# Reading an antibody interface on a cupin domain

A tyrosine sits on a loop of this target, just ahead of a short helix, offering a binder both an aromatic face and a hydroxyl group. The target is a cupin domain-containing protein from Actinomycetes, and the binder is an antibody Fv. All structures here are predicted, and every effect on binding is a computational judgment of the modelled interface, not a measurement.

Target sequence: MHIVEDSDTFTADSLADYRERLRTPGLSLGTYSIPAGAVDPQQPHTEDEVYICLRGRATLRGADADLPILPGTVAFVAAGEEHRFVDVEEDLVVVVAFGPAEYTNAGLAEGARS

Starting design: VH: EVQLQESGPSLVKPSQTLSLTCSVTGDSVASGAWSWIRKFPGNKLEYMGYIFTDGYSVYHPSLKSRISITRDTSKNQYYLQLNSVTTEDTATYYCASGKLEVWGAGTTVTVSS VL: DIVLTQSPATLSVTPGDSVSLSCRASQSIIIVLHWYQQKSHESPRLLIKYAEFLESGIPSRFSGSGSGTDFTLSINSVETEDFGMYFCQQYRNFPYTFGGGTKLEIK

The two are predicted to dock like this:
């Protein structure tokens, strides 16, 4: 067992920035930083994901709902579900966990291996 | 089959606004993300930005002050507007699906006096 | 911004040769690298998604490999229709970026 270092570090400059911190076959984890007022360019992922807000204030917009995001909020997003952060009012730091590891299912969606 | 086609002027004067239209067939412009890409002389490609399913647009930071990407769902079209162009904006402009699986044929725009 | 560096800039080969094209990222993009072909007077054509997944309709002589920062496009037994430009593109971090391209040309 070990500590996942720098998992709470704000790494963005003017754009949203994602840094992967841990990768195993069963899960991956990273830190997503979004400056206040910045646009979140993310698109749907091939794996289920959990967001854990460490700092900041924003809204997580899905197809059918907007969820408030504050420090301590934990949000689940299913694989393929459309979502992104909007109305980022304060610099946002979110831990993102994927199960299985991010992009494990990319081949299932994209067809045969080359 | 999804098809994309660019249309607009081939010549634009410096300081003017470049306006391009992408016509989409075989899919709804409201049901996916749609992109603009350009290729400069010398084969350099630049991802300019895209419009998301809710009409929200995302732009390359270097273009943010002068670019606009919009859509008209009733016409099944989306648009590029680039203000205050210079000769450095001379390029072939492509519209494409959000993950760049399908590209338009491209339209060459020259910015010249 | 993530910089993608493609090498070589030009690769001159005879049809039937097998070749490898390199793309290196300035930071890890995991496997989120796509390969495109662009022939003269054509729009780009997607060949490979996520480093290794062949797009439908692309001949099996094309293959991709790599993860992290180092990626390779391989063409087993180059055919005359394969000559043209090849671009890698990362879709991991916005702004999404392209490599400078490799020109595959007849020797």

Binder residues are marked HC (heavy chain) or LC (light chain), and unmarked residues belong to the target. Numbering is sequential along each chain, not by an antibody scheme. At the outset, the LC surrounds that tyrosine, Tyr103, while HC CDR-H2 faces Val39, Pro41, Glu82 and Arg84. Each variant is built on the current lead, the best design so far, and compared with it.

## 1. LC position 31

The first variant has valine in place of LC Ile31, a CDR-L1 residue resting against Tyr103. The prediction is probably no real difference in affinity. Valine still reaches the ring, so the extra carbon of isoleucine seems dispensable. The starting design remains the lead.

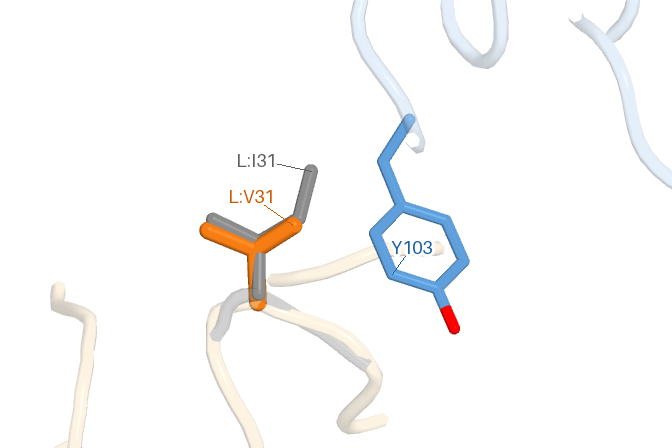
Valine in place of LC Ile31 beside Tyr103, with the old side chain gray, the new one orange and the target blue. Dashes in these pictures mark polar contacts in a single prediction; the text goes by what most predictions agree on, which may be fewer bonds.

## 2. HC position 54 and LC position 50

Valine goes in place of HC Asp54, which forms a salt bridge with Arg84, and glutamate in place of LC Tyr50, which lies against Tyr103, Ala106 and Glu110. Predicted affinity drops sharply, and the changes are discarded.

The variant cannot be placed reliably on the target. Valine cannot pair with arginine, and glutamate would trade a ring for a negative charge near Glu110. Either could be responsible.

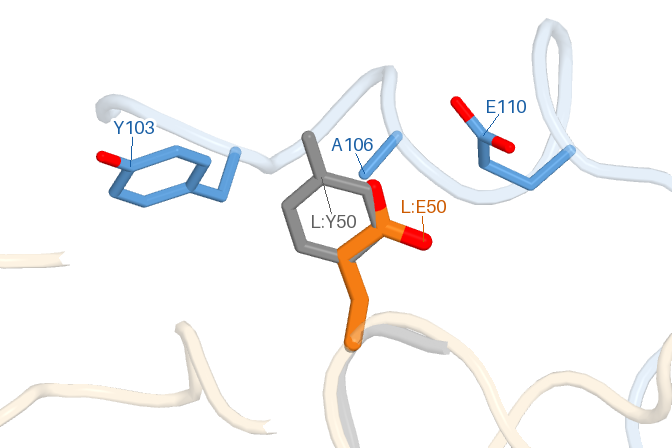
Glutamate in place of LC Tyr50, overlaid on the lead's pose, with Tyr103, Ala106 and Glu110.

## 3. LC positions 53 and 54

In CDR-L2, histidine goes in place of LC Phe53, which touches Gly107 and Arg113, and valine in place of LC Leu54, which touches Ser114. The predicted effect on binding is neutral, so the lead stands.

Histidine keeps the Gly107 contact and hydrogen-bonds to the Ala106 backbone, while valine has no lasting partner. Contacts with the target's tail may count for little, or the new bond may offset their loss.

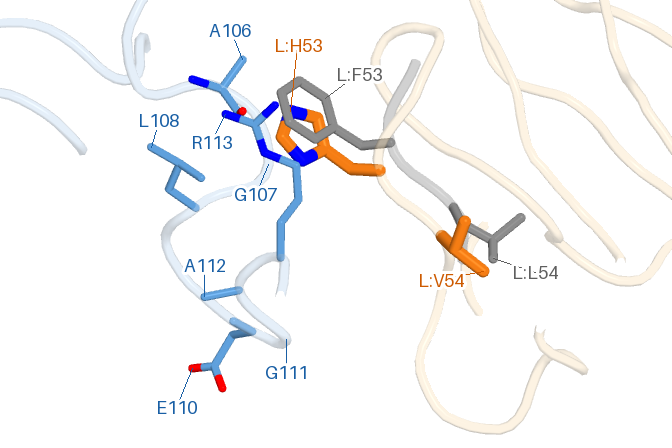
Histidine and valine in place of LC Phe53 and LC Leu54, near Ala106, Gly107 and Arg113.

## 4. LC positions 30, 32 and 95

Threonine goes in place of both LC Ile30, which meets Glu20 and Tyr103, and LC Val32, which also meets Tyr103. Serine goes in place of LC Pro95, which only grazes Leu15. Predicted affinity falls, and the variant is dropped.

No dependable binding arrangement emerges. The threonines may make the surface against Tyr103 too polar, or losing proline may loosen CDR-L3.

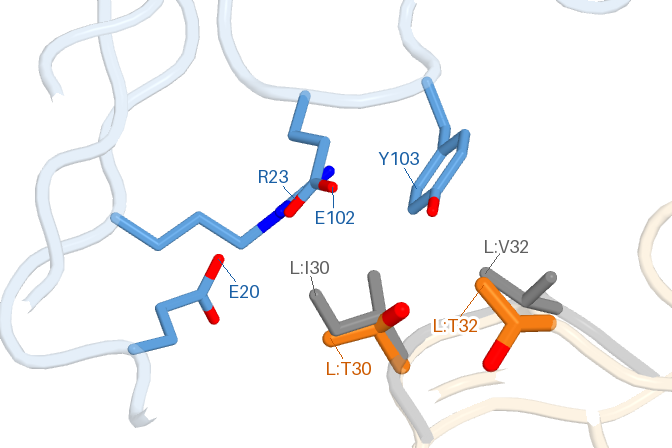
Threonines in place of LC Ile30 and LC Val32, with Glu20, Arg23, Glu102 and Tyr103.

## 5. HC position 101

Here aspartate goes in place of HC Glu101, a CDR-H3 residue with no consistent target partner. The change likely leaves complex formation unaffected in the model, and is not kept. Aspartate preserves the charge and is equally unengaged. A hydrogen bond appears between HC Tyr50 and Gln43, without evident benefit.

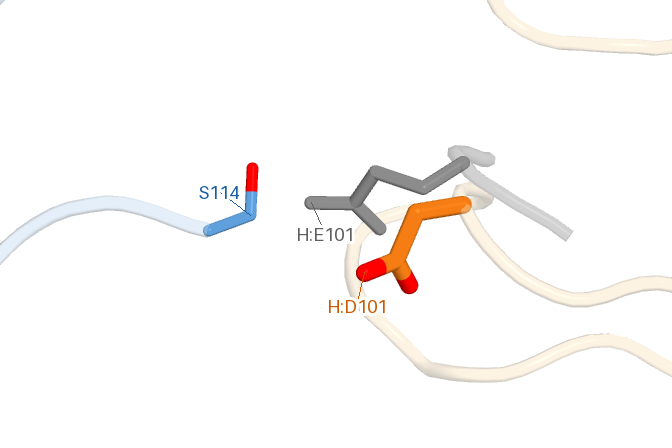
Aspartate in place of HC Glu101, with Ser114.

## 6. LC position 53

This variant has asparagine in place of LC Phe53, the ring against Gly107 and Arg113. Variant and lead are predicted to bind about the same, so phenylalanine stays. Like histidine, asparagine touches Gly107 and hydrogen-bonds to the Ala106 backbone, suggesting that a polar contact can substitute for a ring here.

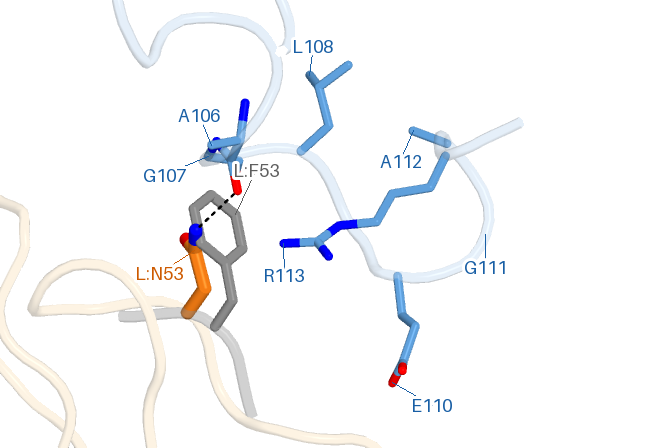
Asparagine in place of LC Phe53, near Ala106, Gly107 and Arg113.

## 7. LC position 50

Phenylalanine in place of LC Tyr50 removes the hydroxyl from the residue lying against Tyr103, Ala106 and Glu110. The computed verdict is probably no real change in affinity, and the lead is unchanged. The ring still meets Tyr103 and Ala106, so the hydroxyl and the lost Glu110 contact appear to add little.

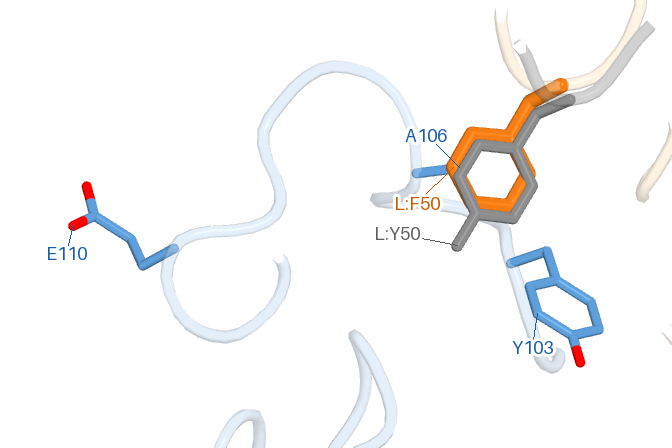
Phenylalanine in place of LC Tyr50, with Tyr103, Ala106 and Glu110.

## 8. HC position 33 and LC positions 32 and 91

Tyrosine goes in place of HC Ala33, a CDR-H1 residue with no regular contact. Alanine goes in place of LC Val32, against Tyr103, and aspartate in place of LC Tyr91, which touches and hydrogen-bonds to Gln43. Predicted affinity climbs, and this variant becomes the lead with all three changes.

HC Tyr33 settles against Gln43 and Pro44, LC Ala32 still touches Tyr103, and LC Asp91 makes no lasting contact. Coverage of Gln43 thus passes from one chain's tyrosine to the other's. The new ring is a plausible source of the gain, though it is not tested alone.

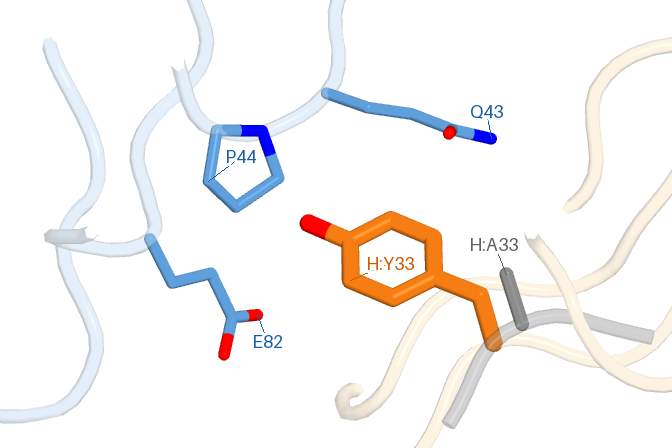
Tyrosine in place of HC Ala33, with Gln43, Pro44 and Glu82.

## 9. HC position 54 and LC position 50

Phenylalanine goes in place of HC Asp54, now bridging to both Arg61 and Arg84, and asparagine in place of LC Tyr50, against Tyr103 and Ala106. The predicted effect on binding is a large reduction, and neither change is kept.

The model finds no convincing way to seat this variant. As in variant 2, an acid facing arginine and a ring facing Tyr103 disappear together, so at least one probably matters greatly.

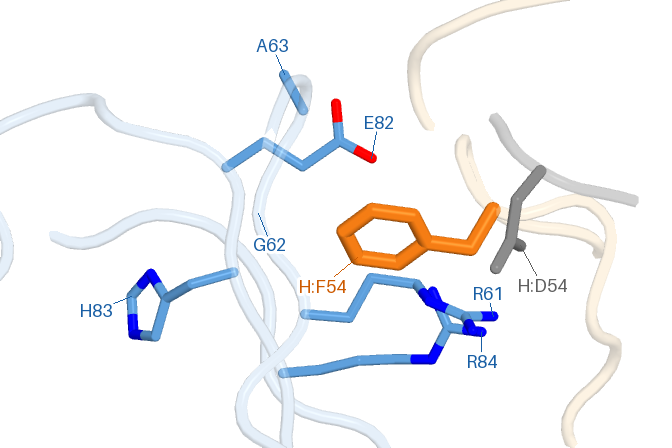
Phenylalanine in place of HC Asp54, overlaid on the lead's pose, with Arg61, Glu82 and Arg84.

## 10. HC position 98 and LC positions 94 and 96

Leucine goes in place of HC Gly98, which just brushes Gln43. In CDR-L3, arginine goes in place of LC Phe94, which leans on Pro41, and glutamate in place of LC Tyr96, which hydrogen-bonds to the Pro41 backbone. Predicted affinity falls, so the lead stands.

Leucine reaches Gln43 and arginine still touches Pro41, but glutamate loses the backbone bond. HC Tyr33 also leaves Gln43 and Pro44 for a hydrogen bond to Glu82. Charged side chains may suit the proline poorly, or leucine may displace HC Tyr33.

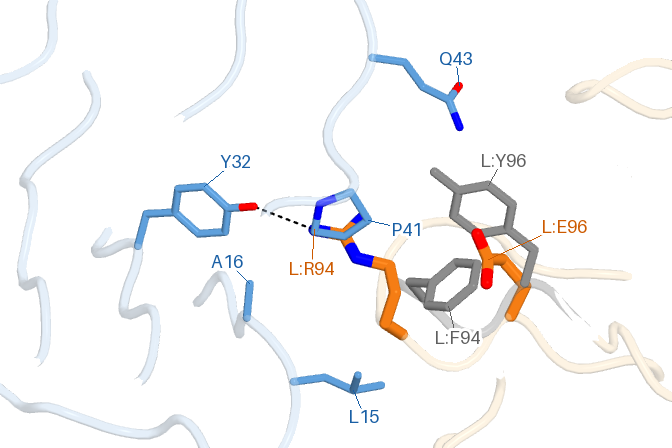
Arginine and glutamate in place of LC Phe94 and LC Tyr96, near Leu15, Pro41 and Gln43.

## 11. HC position 56

Next comes aspartate in place of HC Tyr56, a CDR-H2 ring lying across Val39 and Arg84. The change likely favors complex formation in the model, and it joins the lead.

HC Asp56 forms a salt bridge with Arg84, and HC Phe52 picks up the Val39 contact, although LC Ala32 loses touch with Tyr103. Matching the arginine's charge appears to be worth more here than covering it with a ring.

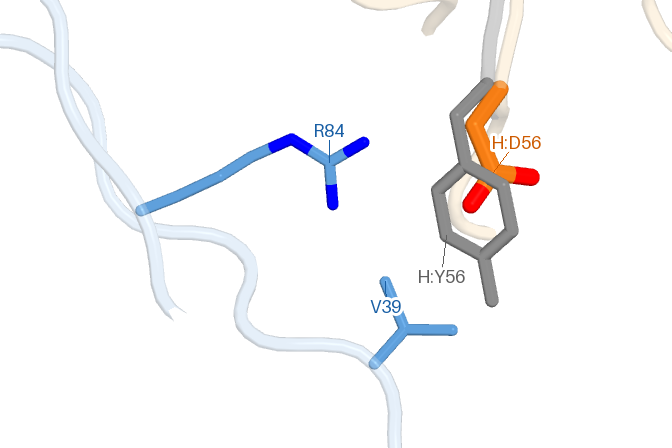
Aspartate in place of HC Tyr56, with Val39 and Arg84.

## 12. HC position 52 and LC position 96

Histidine goes in place of HC Phe52, which spans Val39, Pro41 and Arg84, and leucine in place of LC Tyr96, the hydrogen-bond donor to the Pro41 backbone. The variant is predicted to bind more weakly than the lead and is set aside.

Histidine retains only Arg84, and leucine has no stable contact. The links from HC Thr53 to Glu82 and HC Asp54 to Arg61 also vanish. A looser hold on the Pro41 loop probably outweighs the LC contacts gained elsewhere.

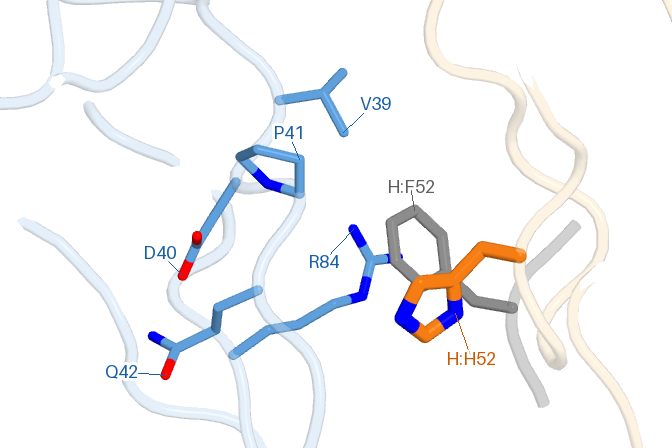
Histidine in place of HC Phe52, near Val39, Pro41 and Arg84.

## 13. LC position 93

This variant has lysine in place of LC Asn93, a CDR-L3 residue that now only skims Asp17 and Tyr18. The prediction is probably a gain in affinity, and lysine is carried forward. Its long, positive side chain forms a salt bridge with Asp17, the likely reason for the gain.

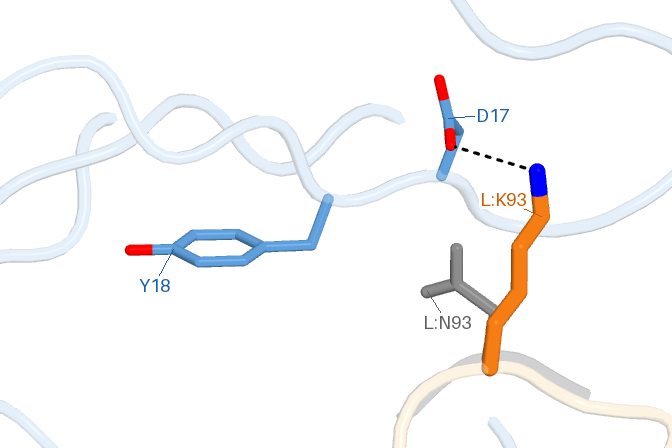
Lysine in place of LC Asn93, with Asp17 and Tyr18.

## 14. HC position 57

Alanine goes in place of HC Ser57, a CDR-H2 residue in marginal contact with Val39. Predicted affinity is preserved, and the lead stays. Alanine is just as peripheral, so the serine hydroxyl seems to contribute little.

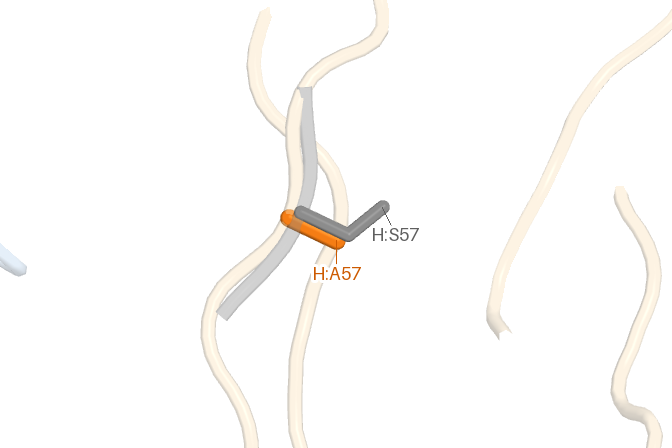
Alanine in place of HC Ser57, with no target residue close enough to draw.

## 15. HC positions 32 and 98

Glutamine goes in place of HC Gly32, which has no regular target partner, and valine in place of HC Gly98, at the fringe of Gln43. The predicted effect on binding is an improvement, and both changes enter the lead.

Valine rests against Gln43, while glutamine stays unengaged. LC Tyr96 gains a hydrogen bond to Gln43, and HC Tyr33 gives up Pro44 to bond with Glu82. Valine may fill space beside Gln43, but replacing either glycine could also stiffen a loop. Leucine reached Gln43 too, in variant 10, but its accompanying changes prevent a fair comparison.

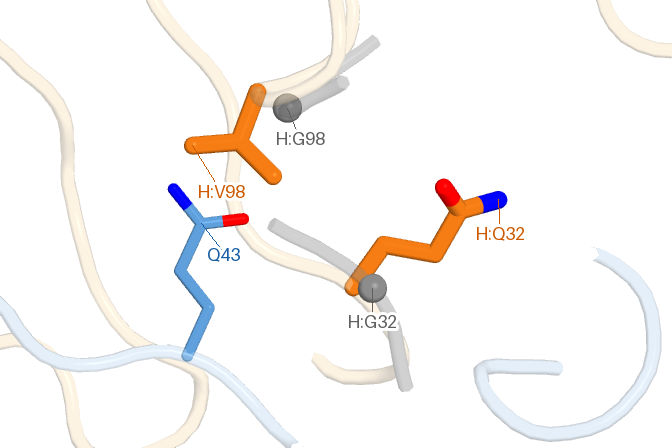
Valine in place of HC Gly98 and glutamine in place of HC Gly32, with Gln43.

## 16. HC position 99

Arginine goes in place of HC Lys99, a CDR-H3 residue that scarcely reaches Gln43. Predicted affinity stays level, and lysine is retained. Arginine lies against Gln43 and hydrogen-bonds to it and to the Pro44 backbone. These added contacts do not explain the flat result.

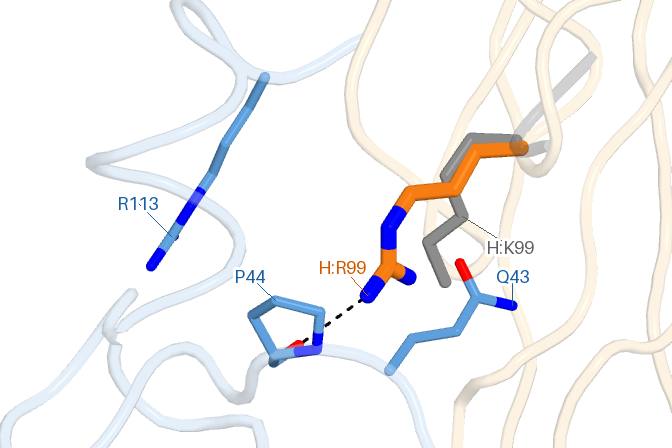
Arginine in place of HC Lys99, with Gln43, Pro44 and Arg113.

## 17. HC position 32 and LC position 53

Glutamate goes in place of the unengaged HC Gln32, and histidine in place of LC Phe53, now against Ala106 and Gly107. Together they likely leave complex formation unaffected in the model, and neither is adopted. Glutamate finds no partner, and histidine again bonds to the Ala106 backbone while touching Gly107. Both positions seem tolerant.

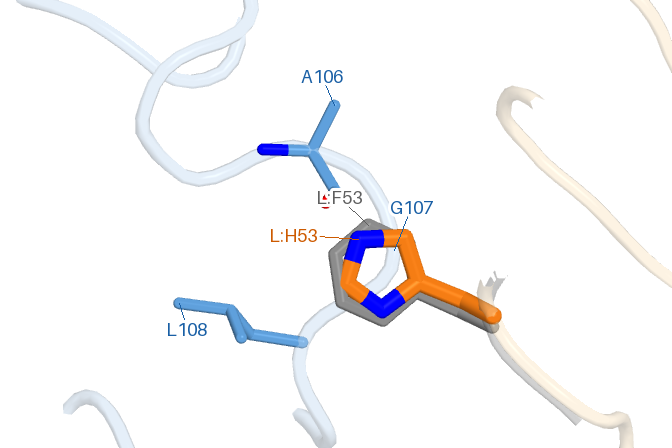
Histidine in place of LC Phe53, with Ala106, Gly107 and Leu108.

## 18. HC positions 33 and 52

Leucine goes in place of HC Tyr33, which touches Gln43 and hydrogen-bonds to Glu82, and glycine in place of HC Phe52, which covers Val39 and Arg84. The variant is predicted to bind far more weakly, so the lead stands.

Both replacements make only glancing contact. HC Asp54 also loses Arg61, and LC Tyr96 loses the Pro41 backbone. Removing both rings probably hollows out the interface and unsettles its neighbors, though their separate shares are unknown.

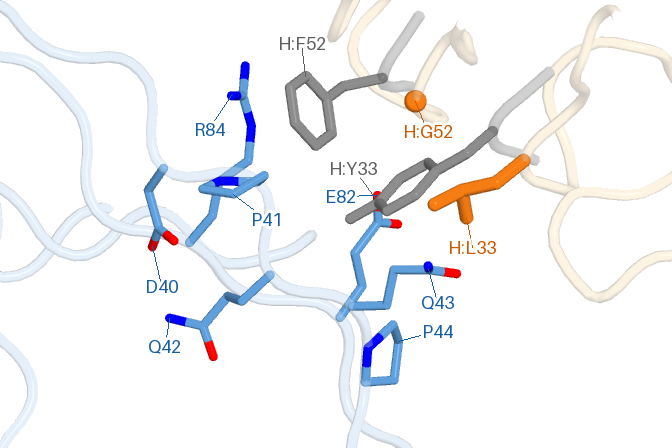
Leucine and glycine in place of HC Tyr33 and HC Phe52, near Pro41, Gln43, Glu82 and Arg84.

## What this target wants

The best design overall is variant 15, with a confidently modelled interface and far better predicted binding than the start. It carries HC Gln32, Tyr33, Asp56 and Val98, and LC Ala32, Asp91 and Lys93.

Final design: VH: EVQLQESGPSLVKPSQTLSLTCSVTGDSVASQYWSWIRKFPGNKLEYMGYIFTDGDSVYHPSLKSRISITRDTSKNQYYLQLNSVTTEDTATYYCASVKLEVWGAGTTVTVSS VL: DIVLTQSPATLSVTPGDSVSLSCRASQSIIIALHWYQQKSHESPRLLIKYAEFLESGIPSRFSGSGSGTDFTLSINSVETEDFGMYFCQQDRKFPYTFGGGTKLEIK

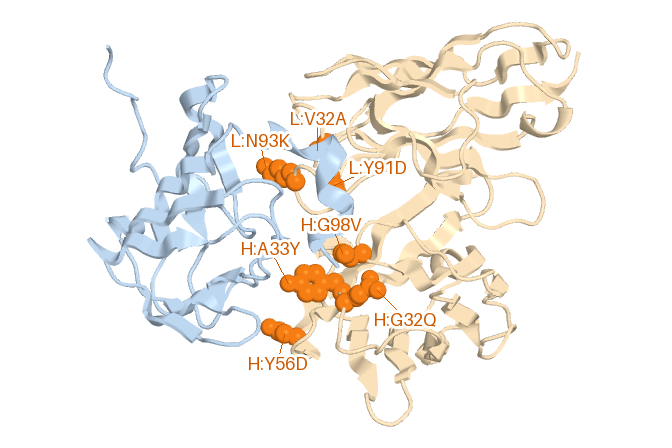
The final complex, with the target pale blue, the binder pale orange and side chains that differ from the start as orange spheres.

The predictions favor complementary charges, most clearly an acid at HC 56 for Arg84 and a lysine at LC 93 for Asp17, each supported by a single change. The final model also pairs HC Asp54 with Arg61 and Arg84, and LC Arg92 with Glu102.

Around the loop from Val39 to Gln43, they favor aromatic side chains at HC 33 and 52 and LC 94 and 96, with a compact hydrophobe at HC 98, although this evidence comes from combined changes. The tyrosine hydroxyls of HC 33 and LC 96 reach Glu82 and the Pro41 backbone, respectively. Tyr103 appears to suit nonpolar neighbors at LC 30 and 31 and a ring, tyrosine or phenylalanine, at LC 50.

The predictions argue against stripping the rings around Pro41 and Gln43, or losing the HC 54 acid together with the LC 50 ring. The changes tried at LC 53 and HC 57, 99 and 101 make little predicted difference, even when they add hydrogen bonds.